# A minibinder on the acidic and nonpolar face of a carrier domain

The surface covered by this 75-residue minibinder belongs to a carrier domain-containing protein from Catellatospora coxensis. It is largely helical, with negatively charged aspartates lying beside exposed nonpolar side chains.

Target sequence: MTEHPMTEDSVFRVVRTQICEVMDGLRPDDVTLDDRLADLGADSIDRMDVVAGAQRQLGLELEPRRFAGVSDIRSLVATLHAALSEQSRHPGGQAVPR

Starting binder: HRTRRERRRYARQIFREILAEALEETGGEEEALLEKLKESSEEAVEEAREAGEEVEEMKEQFRFMINNLIPLKNL

The predicted pose of the binder on its target:
Amino acid sequence: MTEHPMTEDSVFRVVRTQICEVMDGLRPDDVTLDDRLADLGADSIDRMDVVAGAQRQLGLELEPRRFAGVSDIRSLVATLHAALSEQSRHPGGQAVPR
Amino acid sequence: HRTRRERRRYARQIFREILAEALEETGGEEEALLEKLKESSEEAVEEAREAGEEVEEMKEQFRFMINNLIPLKNL
Repeated sequence: MTEHPMTEDSVFRVVRTQICEVMDGLRPDDVTLDDRLADLGADSIDRMDVVAGAQRQLGLELEPRRFAGVSDIRSLVATLHAALSEQSRHPGGQAVPR
Repeated sequence: HRTRRERRRYARQIFREILAEALEETGGEEEALLEKLKESSEEAVEEAREAGEEVEEMKEQFRFMINNLIPLKNL
């Protein structure tokens, strides 16, 4: 059961997994929604890798501008979750507005 | 014989060095920084190709990092 409608908690778990894959020495319990990746020791490259990995797992390919308001794990999760919700209402359709 | 994940990690390590040098050289001015990153990443790809390494994953990772560096700066 891997393709249910995604909750924000499910998106957080995907992001948390990617953080732990990218950053050595972090356990899932070390990561909360209120953390910023920089505060967990991530450099700019680590942060880009986390976002890329999360998008791969979620089947998303957002334009870089979509992340301009993202400043912590909570806002990253909210951004990804919103994109998934848009995808569910308009399968393949956001690029088709006329 | 590296996996695709290991190749991504390797490319990331190389890019970190490139980024540190470019920041020192450009002072962080965004246009000059991105241009220097493009130049240095192309040099790194050429060096890897000359060493007989497969470079397609490296090129893809460098392009991704250059395109997303500024948009993700606040995370």

All structures and binding effects here are computed, and only experiments could confirm them. Mutations are always in the binder, and each mutant is compared with the template, the best design up to that point.

## The C-terminal loop

L75N changes a leucine in the binder's final loop that nestles among target L37, R47, V70 and D72. By the model, this mutant is far less likely to bind. It has no reliable placement on the target, but a plausible reading is that a polar amide cannot replace leucine in these partly greasy surroundings, despite its similar size.

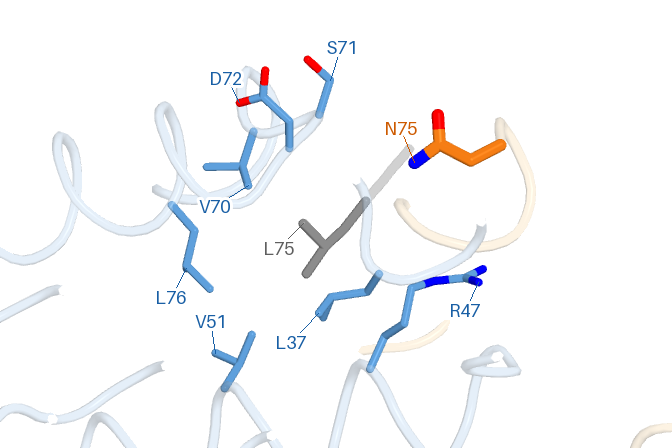
L75N overlaid on the template's pose, with the old side chain gray, the new one orange, and target residues including L37, R47 and V70 blue. Dashes in these pictures mark polar contacts in a single prediction; a bond that most other predictions lack is treated as absent in the text.

R5Q+L72I+N74Q+L75F alters the same leucine and L72, which rests on target M48, V51 and F67. Binder N74 only grazes the target, and R5 has no lasting contact. Binding is predicted to be much less likely, and the pose is uncertain. Reshaping the leucines may spoil their fit, though no single mutation can be blamed.

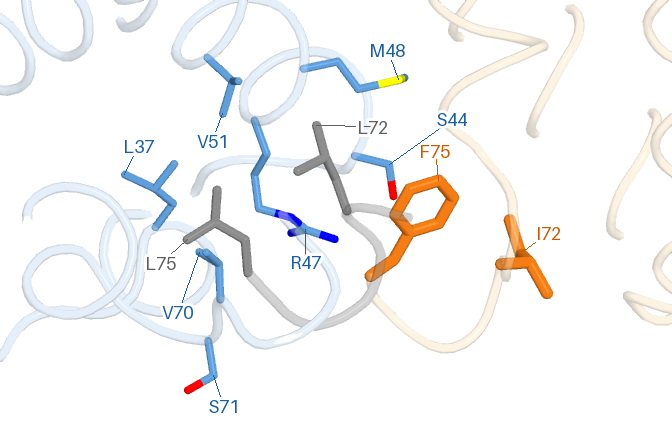
L75F and L72I overlaid on the template's pose, near target L37, M48, V51 and V70.

## The helices facing target I45 and M48

R16T, in helix 1, replaces an arginine that forms salt bridges with target D43 and D46 and leans on I45. The model finds the mutant less likely to bind and cannot place it with confidence. Threonine, short and neutral, presumably cannot engage both carboxylates.

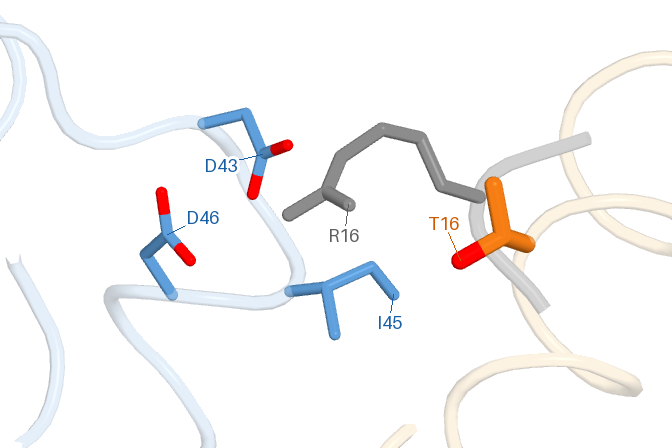
R16T beside target D43, I45 and D46.

M65F, in helix 3, changes a methionine lying against target I45 and M48. This mutant is far more likely to bind, by the model, and becomes the template. The ring keeps both contacts and adds target D49, which also gains a salt bridge from binder R8 and a hydrogen bond from Q61. A broad, rigid side chain probably fills this space better and steadies the neighboring polar contacts.

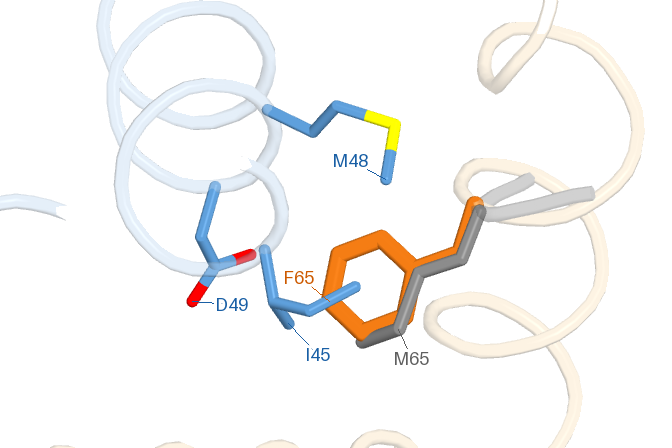
M65F beside target I45, M48 and D49.

R4Q+R5M+R16L+F65V replaces that ring and three helix 1 arginines: R4 near the like-charged target R56, R5 brushing target E21, and the salt-bridging R16. Predicted binding becomes far less likely, with no dependable pose. Losing the ring and salt bridges may outweigh any relief of repulsion.

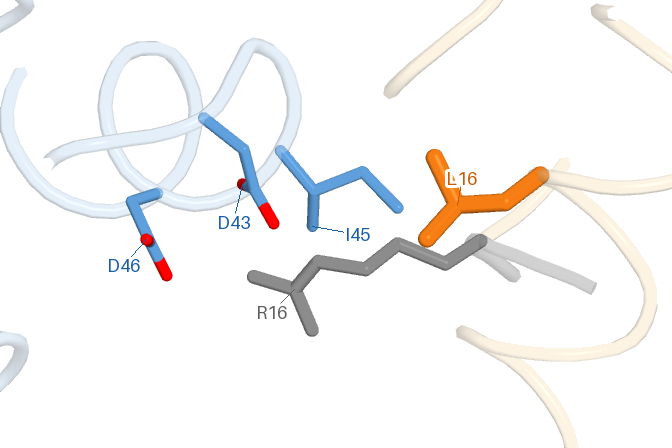
R16L beside target D43, I45 and D46.

R16G+F64Y+F65N+N74S again changes R16 and F65, along with the peripheral N74 and with F64, which sits on target M48 and A52. The model rates it less likely to bind. G16 loses the salt bridges and N65 retains only target M48. Y64 keeps its packing and adds hydrogen bonds to the backbone of target M48 and A52, perhaps cushioning those losses.

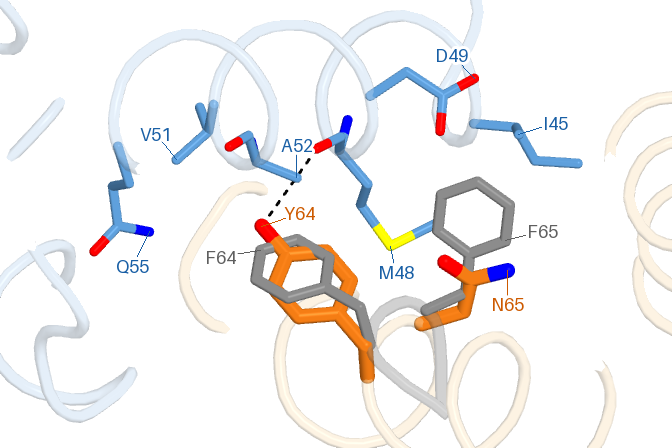
F64Y and F65N near target I45, M48, D49 and A52.

F65I alone exchanges the ring spanning target I45, M48 and D49 for a branched chain. Binding is far less likely in the model, which settles on no clear pose. Nonpolar character alone seems insufficient here. The contacts do not explain why the preceding mutant, with asparagine, suffers less.

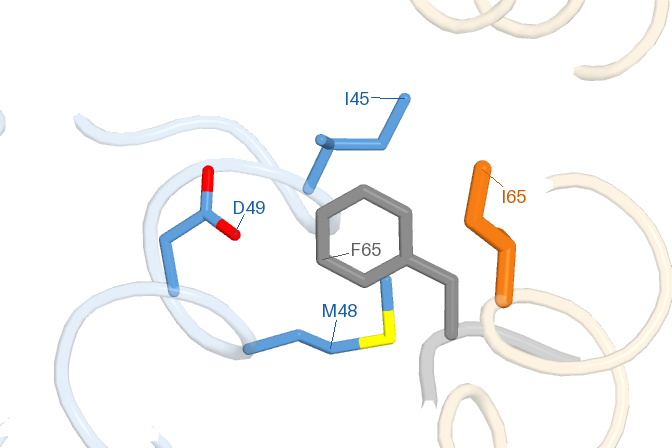
F65I beside target I45, M48 and D49.

F64R puts a charge in place of the adjacent ring, which covers target M48 and A52. By the model, the mutant is much less likely to bind. R64 gives up that packing to pair with target D49, while binder R8 loses its own bridge to D49. The design apparently sacrifices nonpolar contact merely to swap salt bridges.

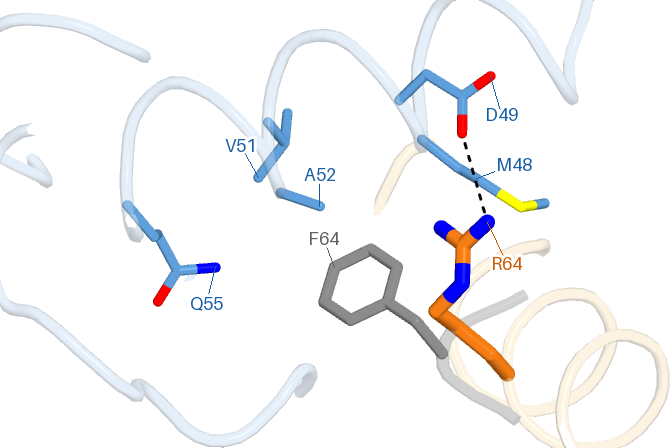
F64R near target M48, D49 and A52.

F64M offers the same target residues, M48 and A52, a flexible nonpolar chain. Modelled binding is again far less likely, and no trustworthy pose emerges. Together with F64R, this suggests that the site prefers a flat aromatic ring.

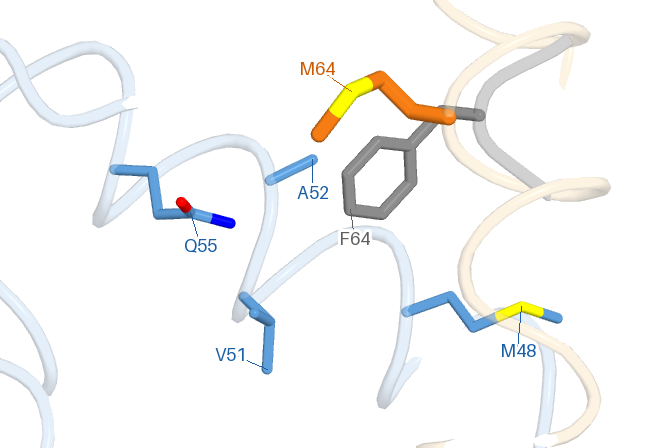
F64M near target M48, V51, A52 and Q55.

F15L shrinks a helix 1 side chain that rests on target I45. The mutant is less likely to bind, according to the model. Leucine still reaches target I45, but binder F65 loses contact with target D49, so the larger residue may help support the packing nearby.

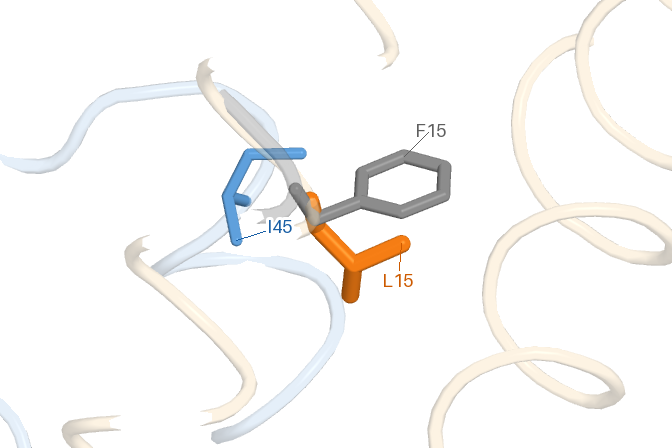
F15L beside target I45.

Q61M replaces the helix 3 glutamine that hydrogen-bonds to target D49. The model judges this mutant more likely to bind, and Q61M joins M65F in the template. Methionine only skims target D49, so the contacts do not account for the gain, although methionine generally suits helices.

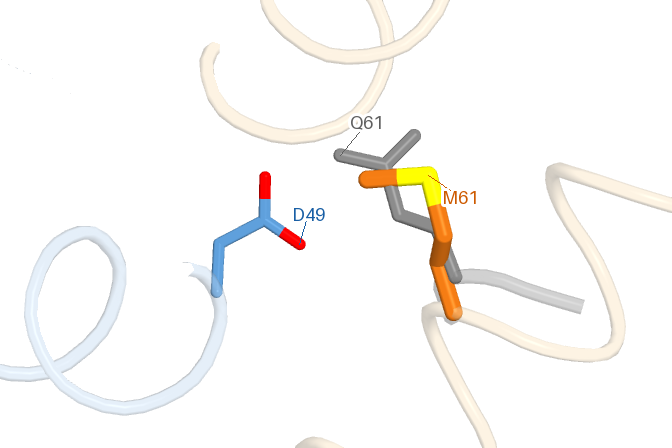
Q61M beside target D49.

## The rim, the aspartates and the loop

R9K+R16A+L72F+L75F alters two arginines, R9 paired with target D24 and R16 with target D43 and D46. It also enlarges both loop leucines, which cover a patch including target L37, M48, V51 and F67. Binding is computed to be far less likely, and the placement is unreliable. Lost charge pairing, crowding in the loop or both could be responsible.

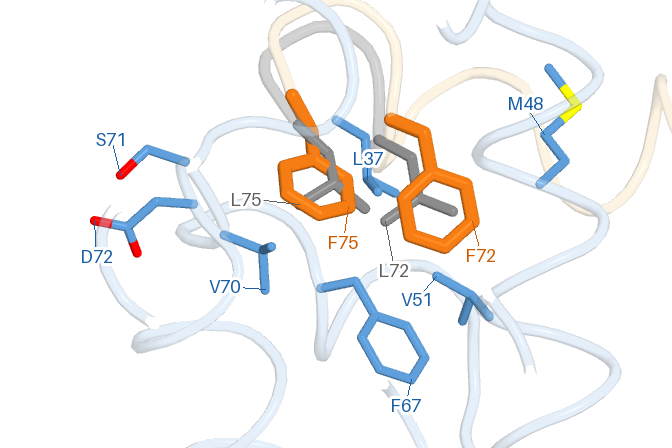
L75F and L72F near target L37, M48, V51 and F67.

R5K changes an arginine that, in this template, bridges to target D24 and hydrogen-bonds to the backbone of target E21. By the model, the mutant is about as likely to bind, and the template keeps R5. Lysine makes only glancing contact with either partner, suggesting that these rim interactions add little.

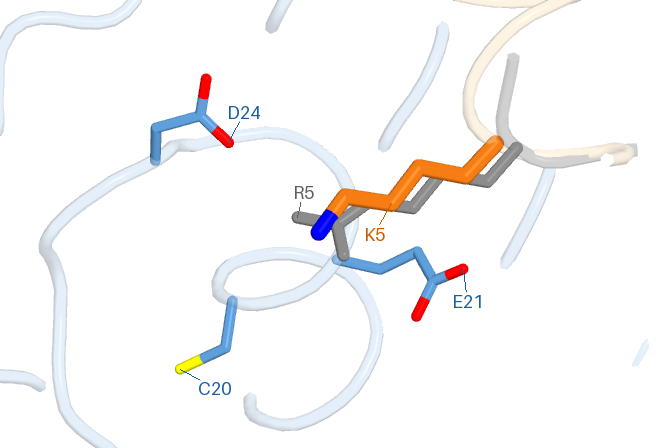
R5K near target C20, E21 and D24.

R2L+N67E+L69Y+I70F changes L69, which lies on target M48, and N67, which brushes target P64, both in helix 3. Binder R2 and I70 have no persistent target contact. This mutant is predicted to be more likely to bind, and all four mutations enter the template. Y69 still meets target M48 and the others gain no partners, leaving the improvement unexplained and its source unassigned.

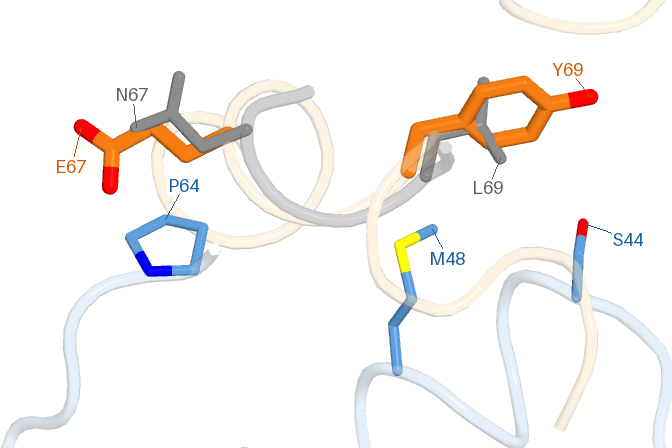
L69Y and N67E near target S44, M48 and P64.

R16N substitutes a neutral amide for the arginine spanning target D43, I45 and D46. The model makes binding far less likely. Asparagine hydrogen-bonds to target D43 but loses the salt bridges and packing. As with threonine, polarity seems a poor substitute for length and positive charge.

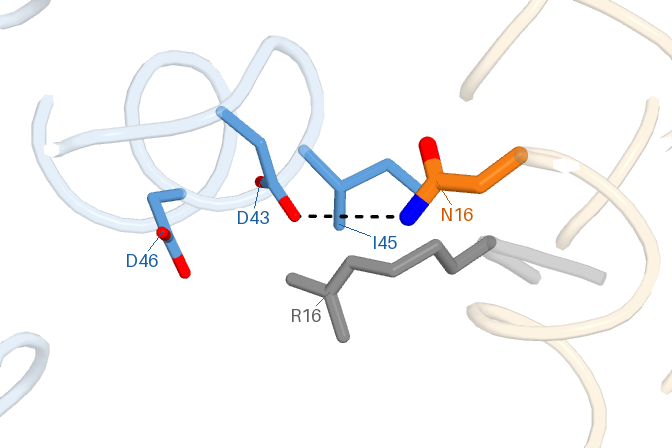
R16N beside target D43, I45 and D46.

E67A trims the newly adopted glutamate, which hardly reaches target P64. The modelled likelihood of binding is essentially unchanged, and E67 stays. Alanine makes equally faint contact, so the glutamate's charge probably contributes little.

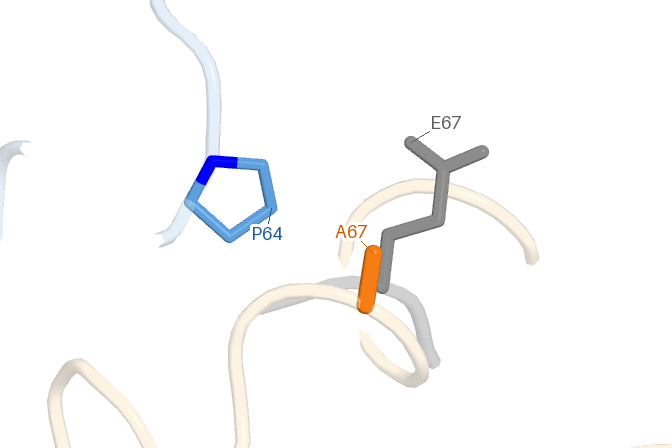
E67A beside target P64.

R16K+Y69F+P71I+L75Y changes the salt-bridging R16, Y69 on target M48, the loop's P71 on target P64, and L75 among target L37, R47, D72 and L76. The mutant is less likely to bind, by the model. K16 preserves both salt bridges, I71 adds target F67, and Y75 hydrogen-bonds to the backbone of target R47. However, F69 nearly loses target M48, and Y75 leaves target D72 and L76. That displaced packing may matter more than the additions, though the mutations cannot be separated.

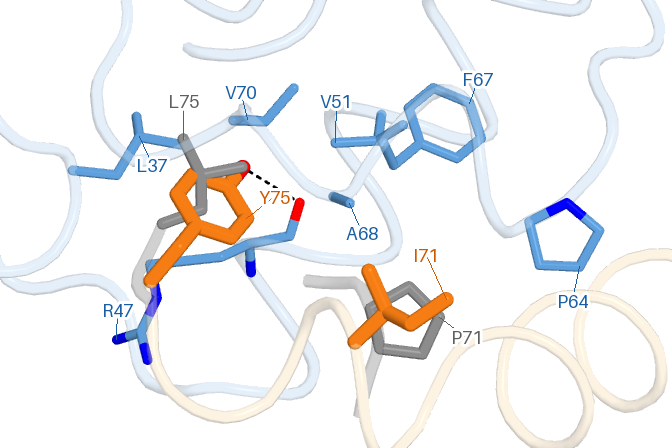
L75Y and P71I near target L37, R47, P64 and F67.

## The interface as a whole

The best design carries R2L+Q61M+M65F+N67E+L69Y+I70F. It has a confidently predicted interface and, by the model, is far more likely to bind than the starting binder.

Final binder: HLTRRERRRYARQIFREILAEALEETGGEEEALLEKLKESSEEAVEEAREAGEEVEEMKEMFRFFIENYFPLKNL

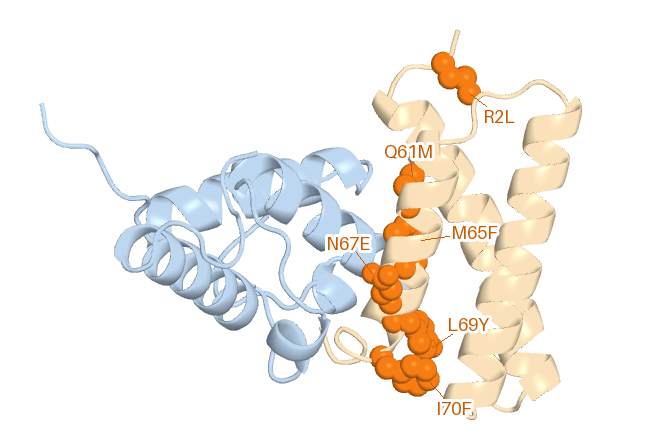
The final complex, with the target pale blue, the binder pale orange and side chains that differ from the start as orange spheres.

The predictions favor a nonpolar center edged with positive charge. Phenylalanines at binder positions 64 and 65 cover the target helix around M48, while a third at 15 rests on target I45. Position 16 calls for a long cation reaching target D43 and D46; arginine is the best supported, with lysine keeping the bridges in a mutant that fares worse overall. Binder R8 and R12 pair with target D49. Leucines suit loop positions 72 and 75, although 72 is changed only in combinations. Positions 5 and 67 appear tolerant, and methionine is preferred to glutamine at 61.

The same predictions argue against smaller or nonaromatic replacements for the three phenylalanines, neutral residues at 16, a small polar residue at 75 and, more tentatively, bulky rings in place of the loop leucines. On this surface, a new hydrogen bond or salt bridge should not be expected to repay lost nonpolar packing.